Student: The target is carbon monoxide dehydrogenase subunit G from Candidatus Sysuiplasma superficiale.

Target sequence: MKFTGEFEVKADAGSVFDFLTDAHRMASLVPDVENMEVTESGDIRMTVRVGLSFIKGRFNLRMRILNRIPKSHAEIQGNGSGSGSSVDFHGYCDISEEQGRSRVKWSADVTIGGLAATMGSRMVQNASEKYIAQLVESFRKAFEK

Starting binder: DPLEKIMKDFLLGVVEDTKELIEEVREKHGEEAVKELEERLKSIEEFIKNNPINSEIQRAIARELTEIYEKLEEILSQ

A model of the two together, with the target as the first chain:
């Protein structure tokens, strides 16, 4: 499944990039994080409680930020599993700046596996869109002050 | 059976989400809009609770639950 979008924030591209590449700040936007750590190799590990639509339960996520281009681009790649289901994801972010504002163009490739994948593809896509939209809105709001 | 329990828990979670959607549709469109789908859902729930479930049966129930859920969403959007 592929998702795309864009939004603007009233912040310079450096500030946006620094936020997007800060594991602890990004984790703070995820609802119901039970624990989170960054390993010595730079991998991010989190346990989250998901309760969105039919995707429910405790999930263990692993991810890392890669292909950084300061002020301009970053990617996140990861996977997770819990409650008989799995997810693999790769997210990309392109940042451009004009007159003290930044435009963030993002995309994500998501693959759902296990029990959740036995549900209809439209239902899976709708649940995924809803969750991603919540994360994007939380990110955008972090810059509204 | 740990695998069976995981499958039942997943399907019953979908049933609970579908019950929540039924209440939204009932409130907006009335009892007649949900009556048949609610009866199907109840039969599915009773089957899950009272019978053994393997992977093949789990996939079949997931397809039926998908159909019910999508019909309810379609009604809700009217």

Tutor: All structures and binding outcomes here are predictions from modelled complexes, not measurements.

Student: The first trial is Y69->G. Y69, in the binder's third helix, rests against target M123. Does this make the binder stick better?

Tutor: No, predicted binding gets worse. G69 has no lasting contact with the target, so the ring probably supplies useful packing against the methionine. Glycine also tends to destabilize helices.

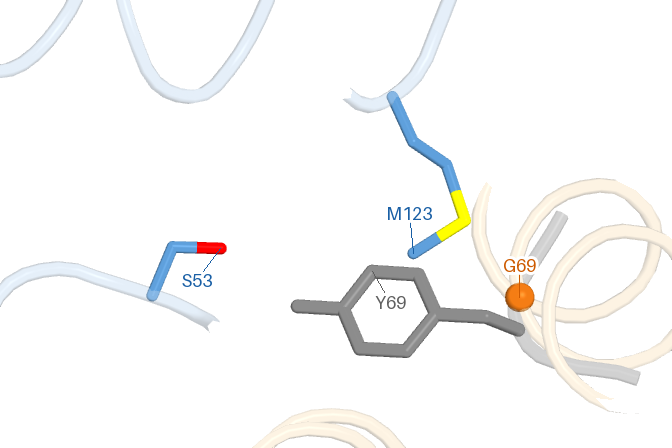
Y69->G near target S53 and M123, with the old side chain gray, the new one orange and target residues blue. Only one of the repeated predictions is pictured each time, with dashes for its possible hydrogen bonds; a bond that most other predictions lack is treated as absent in the text.

Student: Next come L65->M, T66->D and Y69->Q, all in helix 3. L65 grazes target M119, T66 packs against target G120 and hydrogen-bonds to its backbone, and Y69 meets target M123. Is this an improvement?

Tutor: No, a large predicted regression. M65 makes no steady contact, and although D66 and Q69 both touch target M123, the bond to G120 is gone. Losing that bond and the aromatic ring may both matter, but their effects cannot be separated.

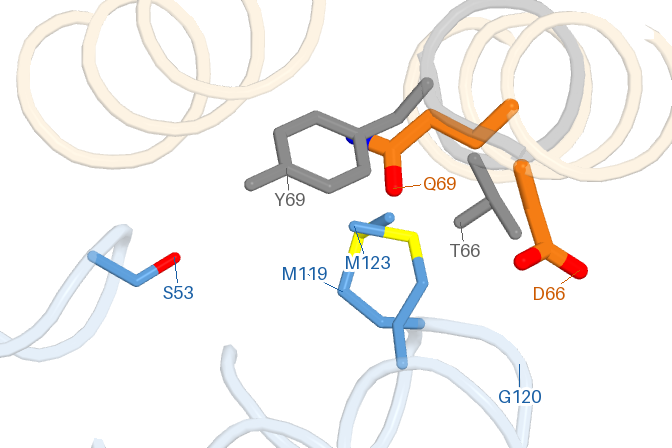
T66->D and Y69->Q with target S53, M119, G120 and M123.

Student: A62, also in helix 3, sits against target T118. Is A62->G worth it?

Tutor: Probably not; binding is predicted to fall. G62 only brushes target M119. Alanine's methyl group likely fills a small space beside T118 while favoring the helix.

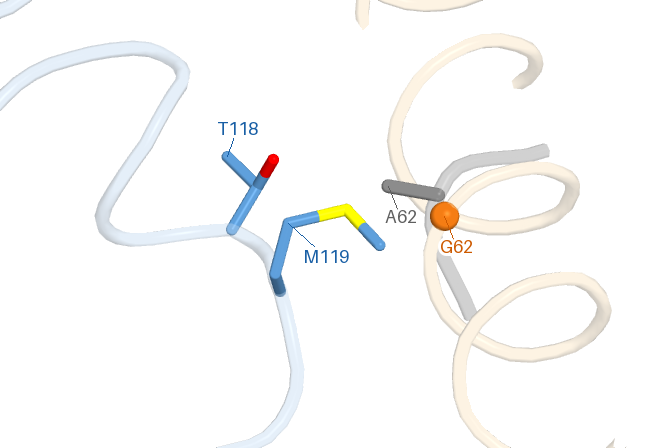
A62->G with target T118 and M119.

Student: In helix 1, D17 touches target S53 and hydrogen-bonds to the backbone of target F54. Would D17->A help or hurt?

Tutor: It is predicted to help, and this becomes the current lead. A17 packs against target F54, while binder Y69 gains a hydrogen bond to target S53. A methyl group may suit the aromatic neighbor better than a carboxylate, which is costly to strip of water even when it finds a hydrogen bond.

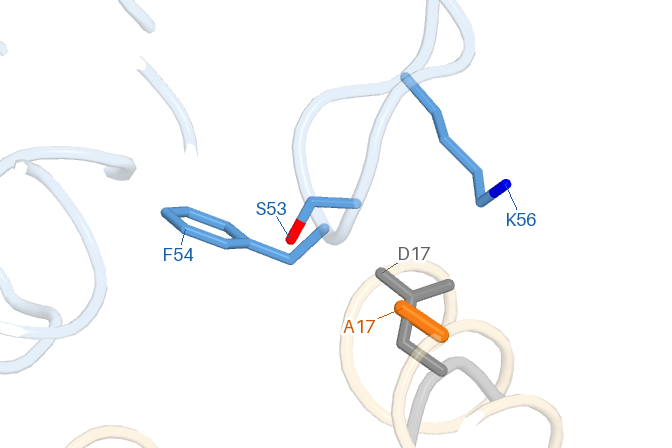
D17->A with target S53, F54 and K56.

Student: Now F10->R, Y69->P and E73->K. F10, in helix 1, nestles among target F54, L115, A116 and M119. Y69 contacts target S53 and M123, and E73, in helix 3, skims target N126. Does the binder hold on better?

Tutor: No, predicted binding is far worse, and the model cannot place the binder reliably, so new contacts are unknown. A charge in a hydrophobic patch and a proline within a helix are both plausible causes.

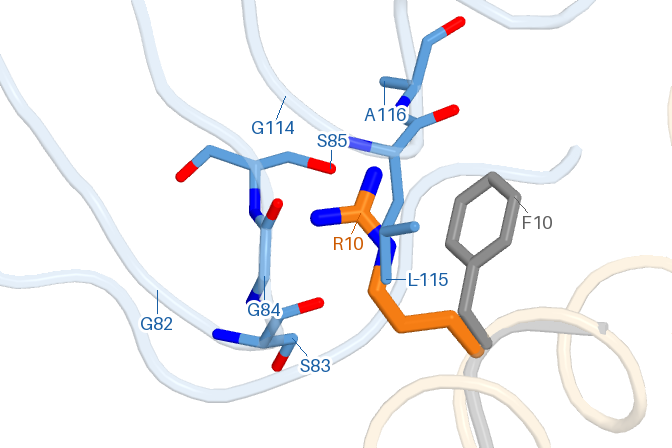
F10->R, with the variant overlaid on the earlier design's pose, beside target G82, S83, G84, S85, G114, L115 and A116.

Student: Does combining F10->Y, E20->R and Y69->N improve on the current lead? F10 and Y69 have those same partners, and E20, in helix 1, forms a salt bridge with target K56.

Tutor: No, another large predicted regression, again without a trustworthy binding position. Tyrosine may bury a hydroxyl, arginine could repel target K56, and asparagine removes the ring at 69. None can be singled out.

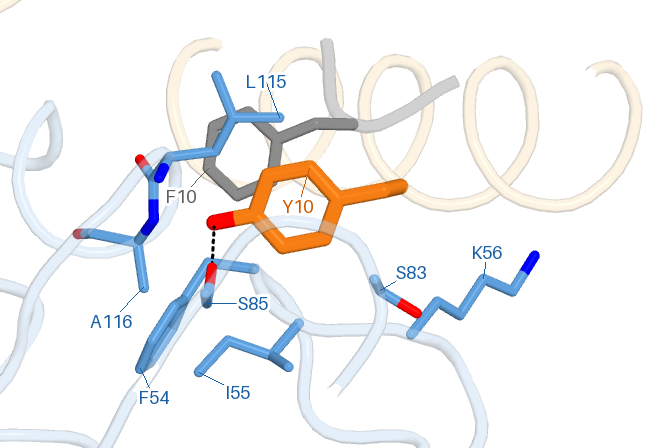
F10->Y with target F54, I55, K56, S83, S85, L115 and A116.

Student: I'm thinking about K5->R in helix 1, where K5 has no steady partner on the target. Worth it?

Tutor: Not for binding; no change is expected. R5 finds no partner either, and the charge stays the same.

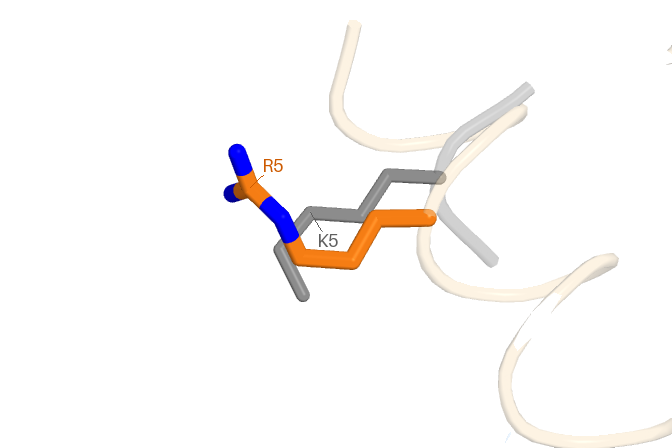
K5->R, with no target residue close enough to draw.

Student: Would G13->N, K42->N and E74->D help or hurt? G13, in helix 1, only just reaches target K56. K42 in helix 2 and E74 in helix 3 make no lasting target contact.

Tutor: They help in the prediction, and all are carried into the current lead. N13 packs against target K56, N42 stays out of contact, and D74 forms a salt bridge with target R122. That arginine also gains a salt bridge with binder E73 and a backbone hydrogen bond with binder E70, while binder Y69 loses its bond to target S53. Better packing and charge pairing could both contribute, but this trial cannot divide the credit.

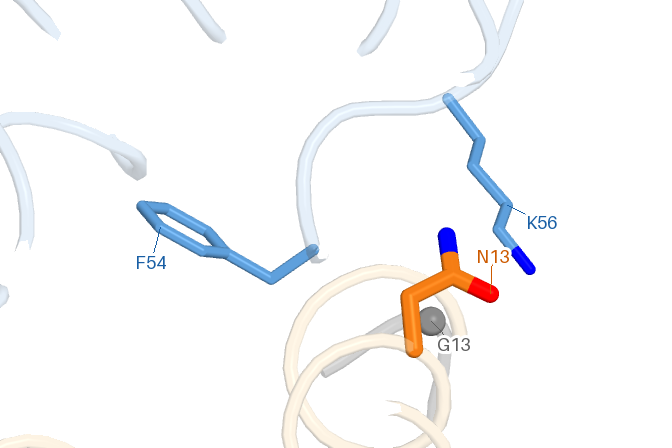
G13->N with target F54 and K56.

Student: Next are T18->I, S43->A and E70->D. T18 in helix 1 and S43 in helix 2 lack steady target contacts, while E70 in helix 3 has that bond to target R122 and packs against it. Is the grip any tighter?

Tutor: No, predicted binding stays roughly where it was. I18 grazes target M123, A43 makes no contact, and D70 hardly reaches target R122. Binder E73 loses its salt bridge, but binder N13, V14 and Y69 gain packing against target F54, M123 and R122, respectively. The gains and losses may cancel.

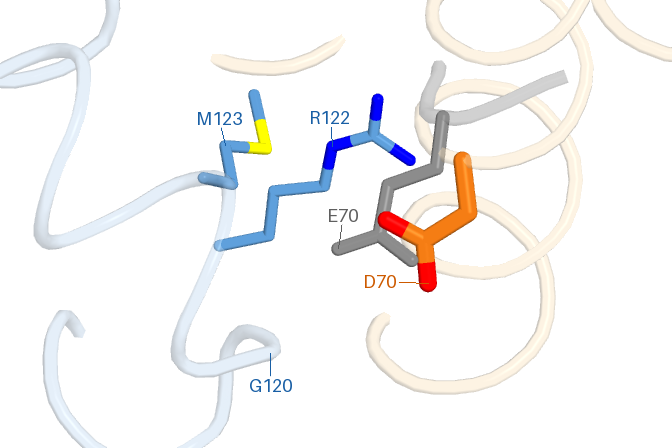
E70->D with target G120, R122 and M123.

Student: E16, in helix 1, does not consistently touch the target. Is E16->D an improvement?

Tutor: No, it is predicted to be neither better nor worse. D16 keeps the charge and likewise stays out of contact.

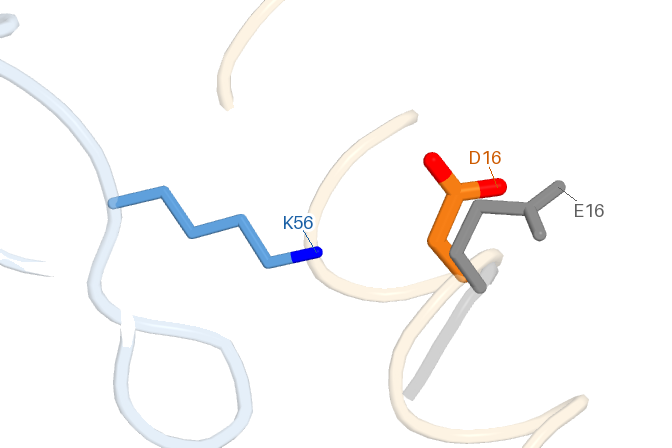
E16->D with target K56.

Student: Are N54->T, E56->K and E70->D worth it? Binder N54, in a loop, and E56, in helix 3, have no regular target partners; E70 engages target R122.

Tutor: Not for binding, which is expected to hold level. T54 and K56 on the binder make no contacts, and D70 retains the backbone bond to target R122. Binder E73 loses its salt bridge and Q58 its packing on target T118. Meanwhile, binder N13 and V14 pick up target F54 and M123, and Y69 hydrogen-bonds to target N126, perhaps compensating.

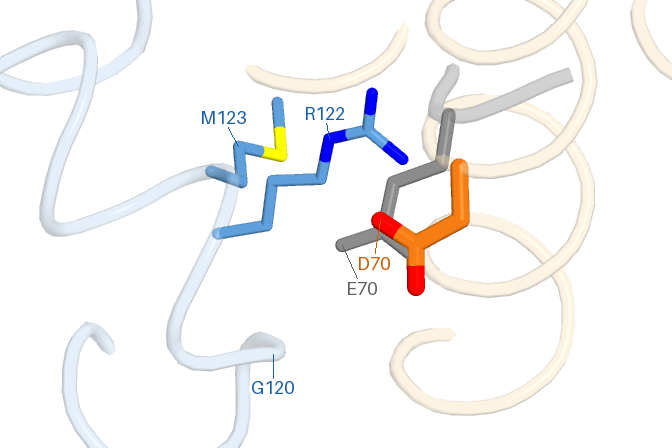
E70->D with target G120, R122 and M123.

Student: Would L76->Y help or hurt? L76 lies late in helix 3, without a steady target contact.

Tutor: Neither, really, according to the prediction. Y76 doesn't engage the target either, so the larger ring apparently adds nothing to the interface.

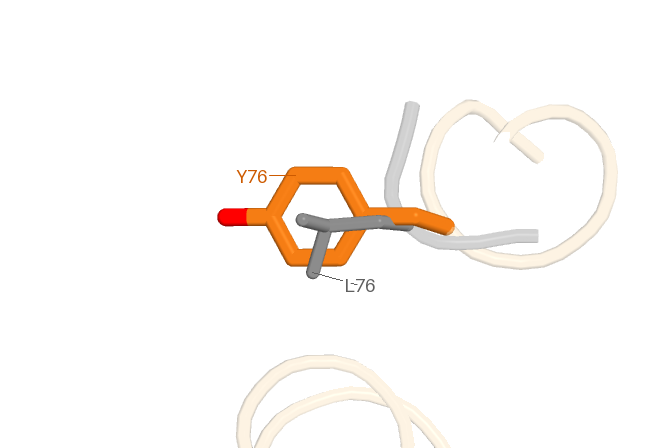
L76->Y, with no target residue near enough to show.

Student: Take L3->Y and K5->R in helix 1, with S77->A in helix 3. None of the old residues holds a target contact. Does the binder stick better?

Tutor: No, computed binding is about the same. The new side chains also stay off the target, which probably explains it.

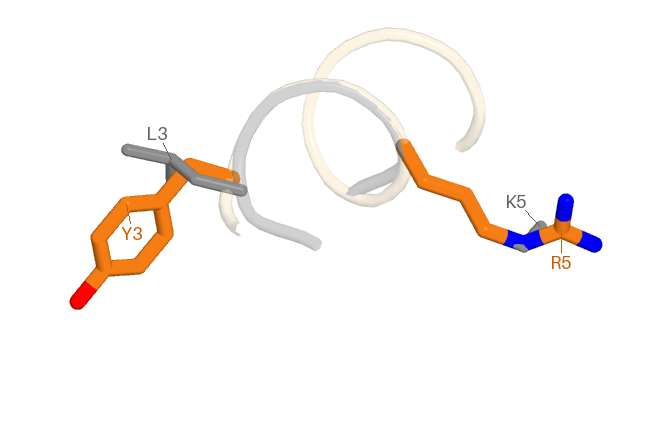
L3->Y and K5->R, with no target residue within drawing range.

Student: What about Q58->Y, L65->M and E70->R in helix 3? Q58 packs against target L115 and T118 and hydrogen-bonds to the latter. L65 brushes target M119, and E70 engages target R122. An improvement?

Tutor: No, a large regression is predicted. Y58 keeps those contacts and adds a hydrogen bond to the backbone of target L115. However, M65 loses touch, R70 scarcely meets target R122, and binder A62 comes off target T118. Repulsion between the arginines is plausible, as is crowding by the tyrosine. L65->M has now appeared in two steep predicted falls, though never alone.

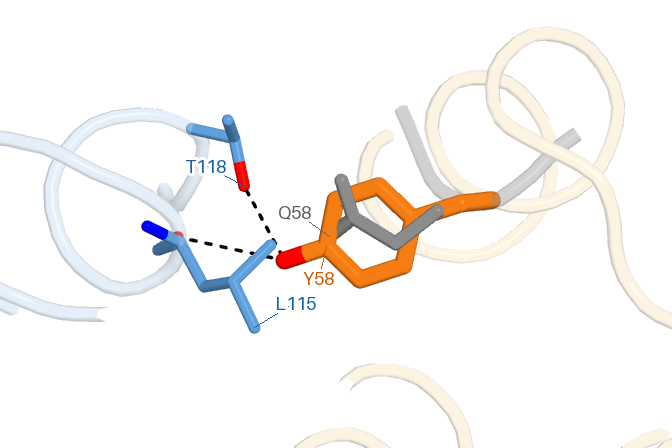
Q58->Y with target L115 and T118.

Student: N13, in helix 1, lies against target K56. Is N13->A worth making?

Tutor: Probably not; a drop in binding is predicted. A13 only skims target F54 and K56. Like the original glycine, it seems too short to pack well against the lysine, which supports a real contribution from asparagine.

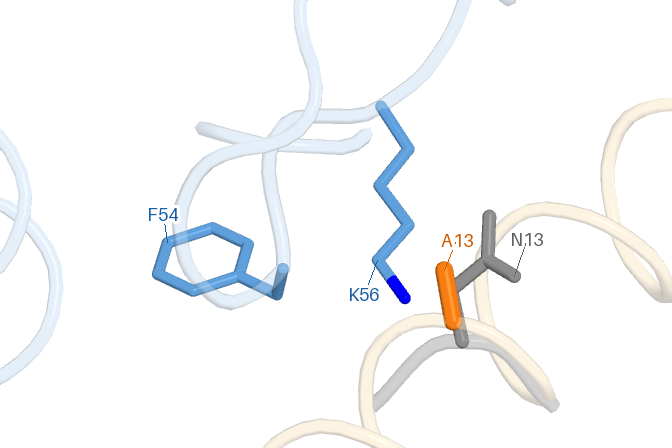
N13->A with target F54 and K56.

Student: Would F10->P help or hurt? F10 sits in helix 1, surrounded by target F54, L115, A116 and M119.

Tutor: It hurts badly in the prediction, leaving no dependable bound arrangement. Proline removes the ring and probably distorts the helix too. Every variant that replaces F10 fares far worse, consistent with an anchoring role, though only this one changes it alone.

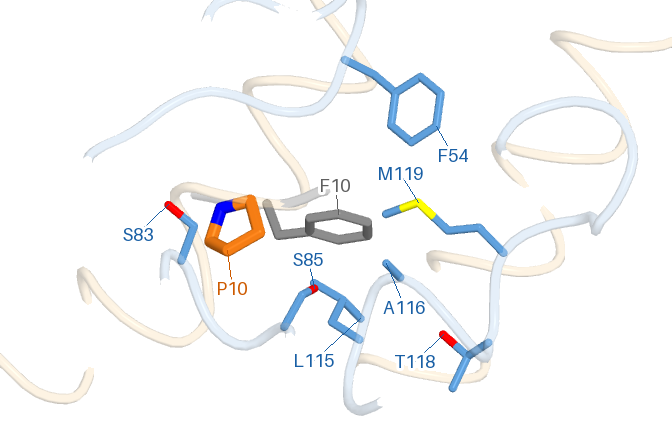
F10->P with target F54, S83, S85, L115, A116, T118 and M119.

Student: Which design comes out best overall?

Tutor: The one carrying G13->N, D17->A, K42->N and E74->D. It is predicted to bind better than the start, with a confidently modelled interface.

Final binder: DPLEKIMKDFLLNVVEATKELIEEVREKHGEEAVKELEERLNSIEEFIKNNPINSEIQRAIARELTEIYEKLEDILSQ

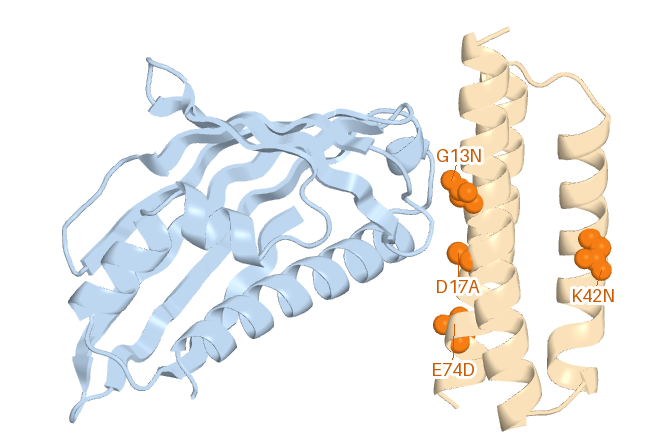
The final complex, with the target pale blue, the binder pale orange and side chains that differ from the start as orange spheres.

Student: So what does this target want from a binder?

Tutor: The predictions favor hydrophobic side chains on helix 1 covering target F54, L115, A116 and M119: phenylalanine at 10, flanked by M7 and V14, which are never varied. They prefer alanine to aspartate at 17, and asparagine to alanine at 13, beside target K56.

On helix 3, they favor alanine at 62 against target T118 and tyrosine at 69 against target M123. Binder Q58 and T66 hydrogen-bond to target T118 and G120, and acidic residues at 70, 73 and 74 gather around target R122, although the salt bridge from 73 appears replaceable.

The predictions argue against glycine at 62 or 69 and proline at 10. With less certainty, because the replacements come in groups, they also discourage polar groups at 10, methionine at 65, aspartate at 66, proline at 69, and positive charges facing target K56 or R122. Replacements confined to positions away from the interface leave predicted binding about the same.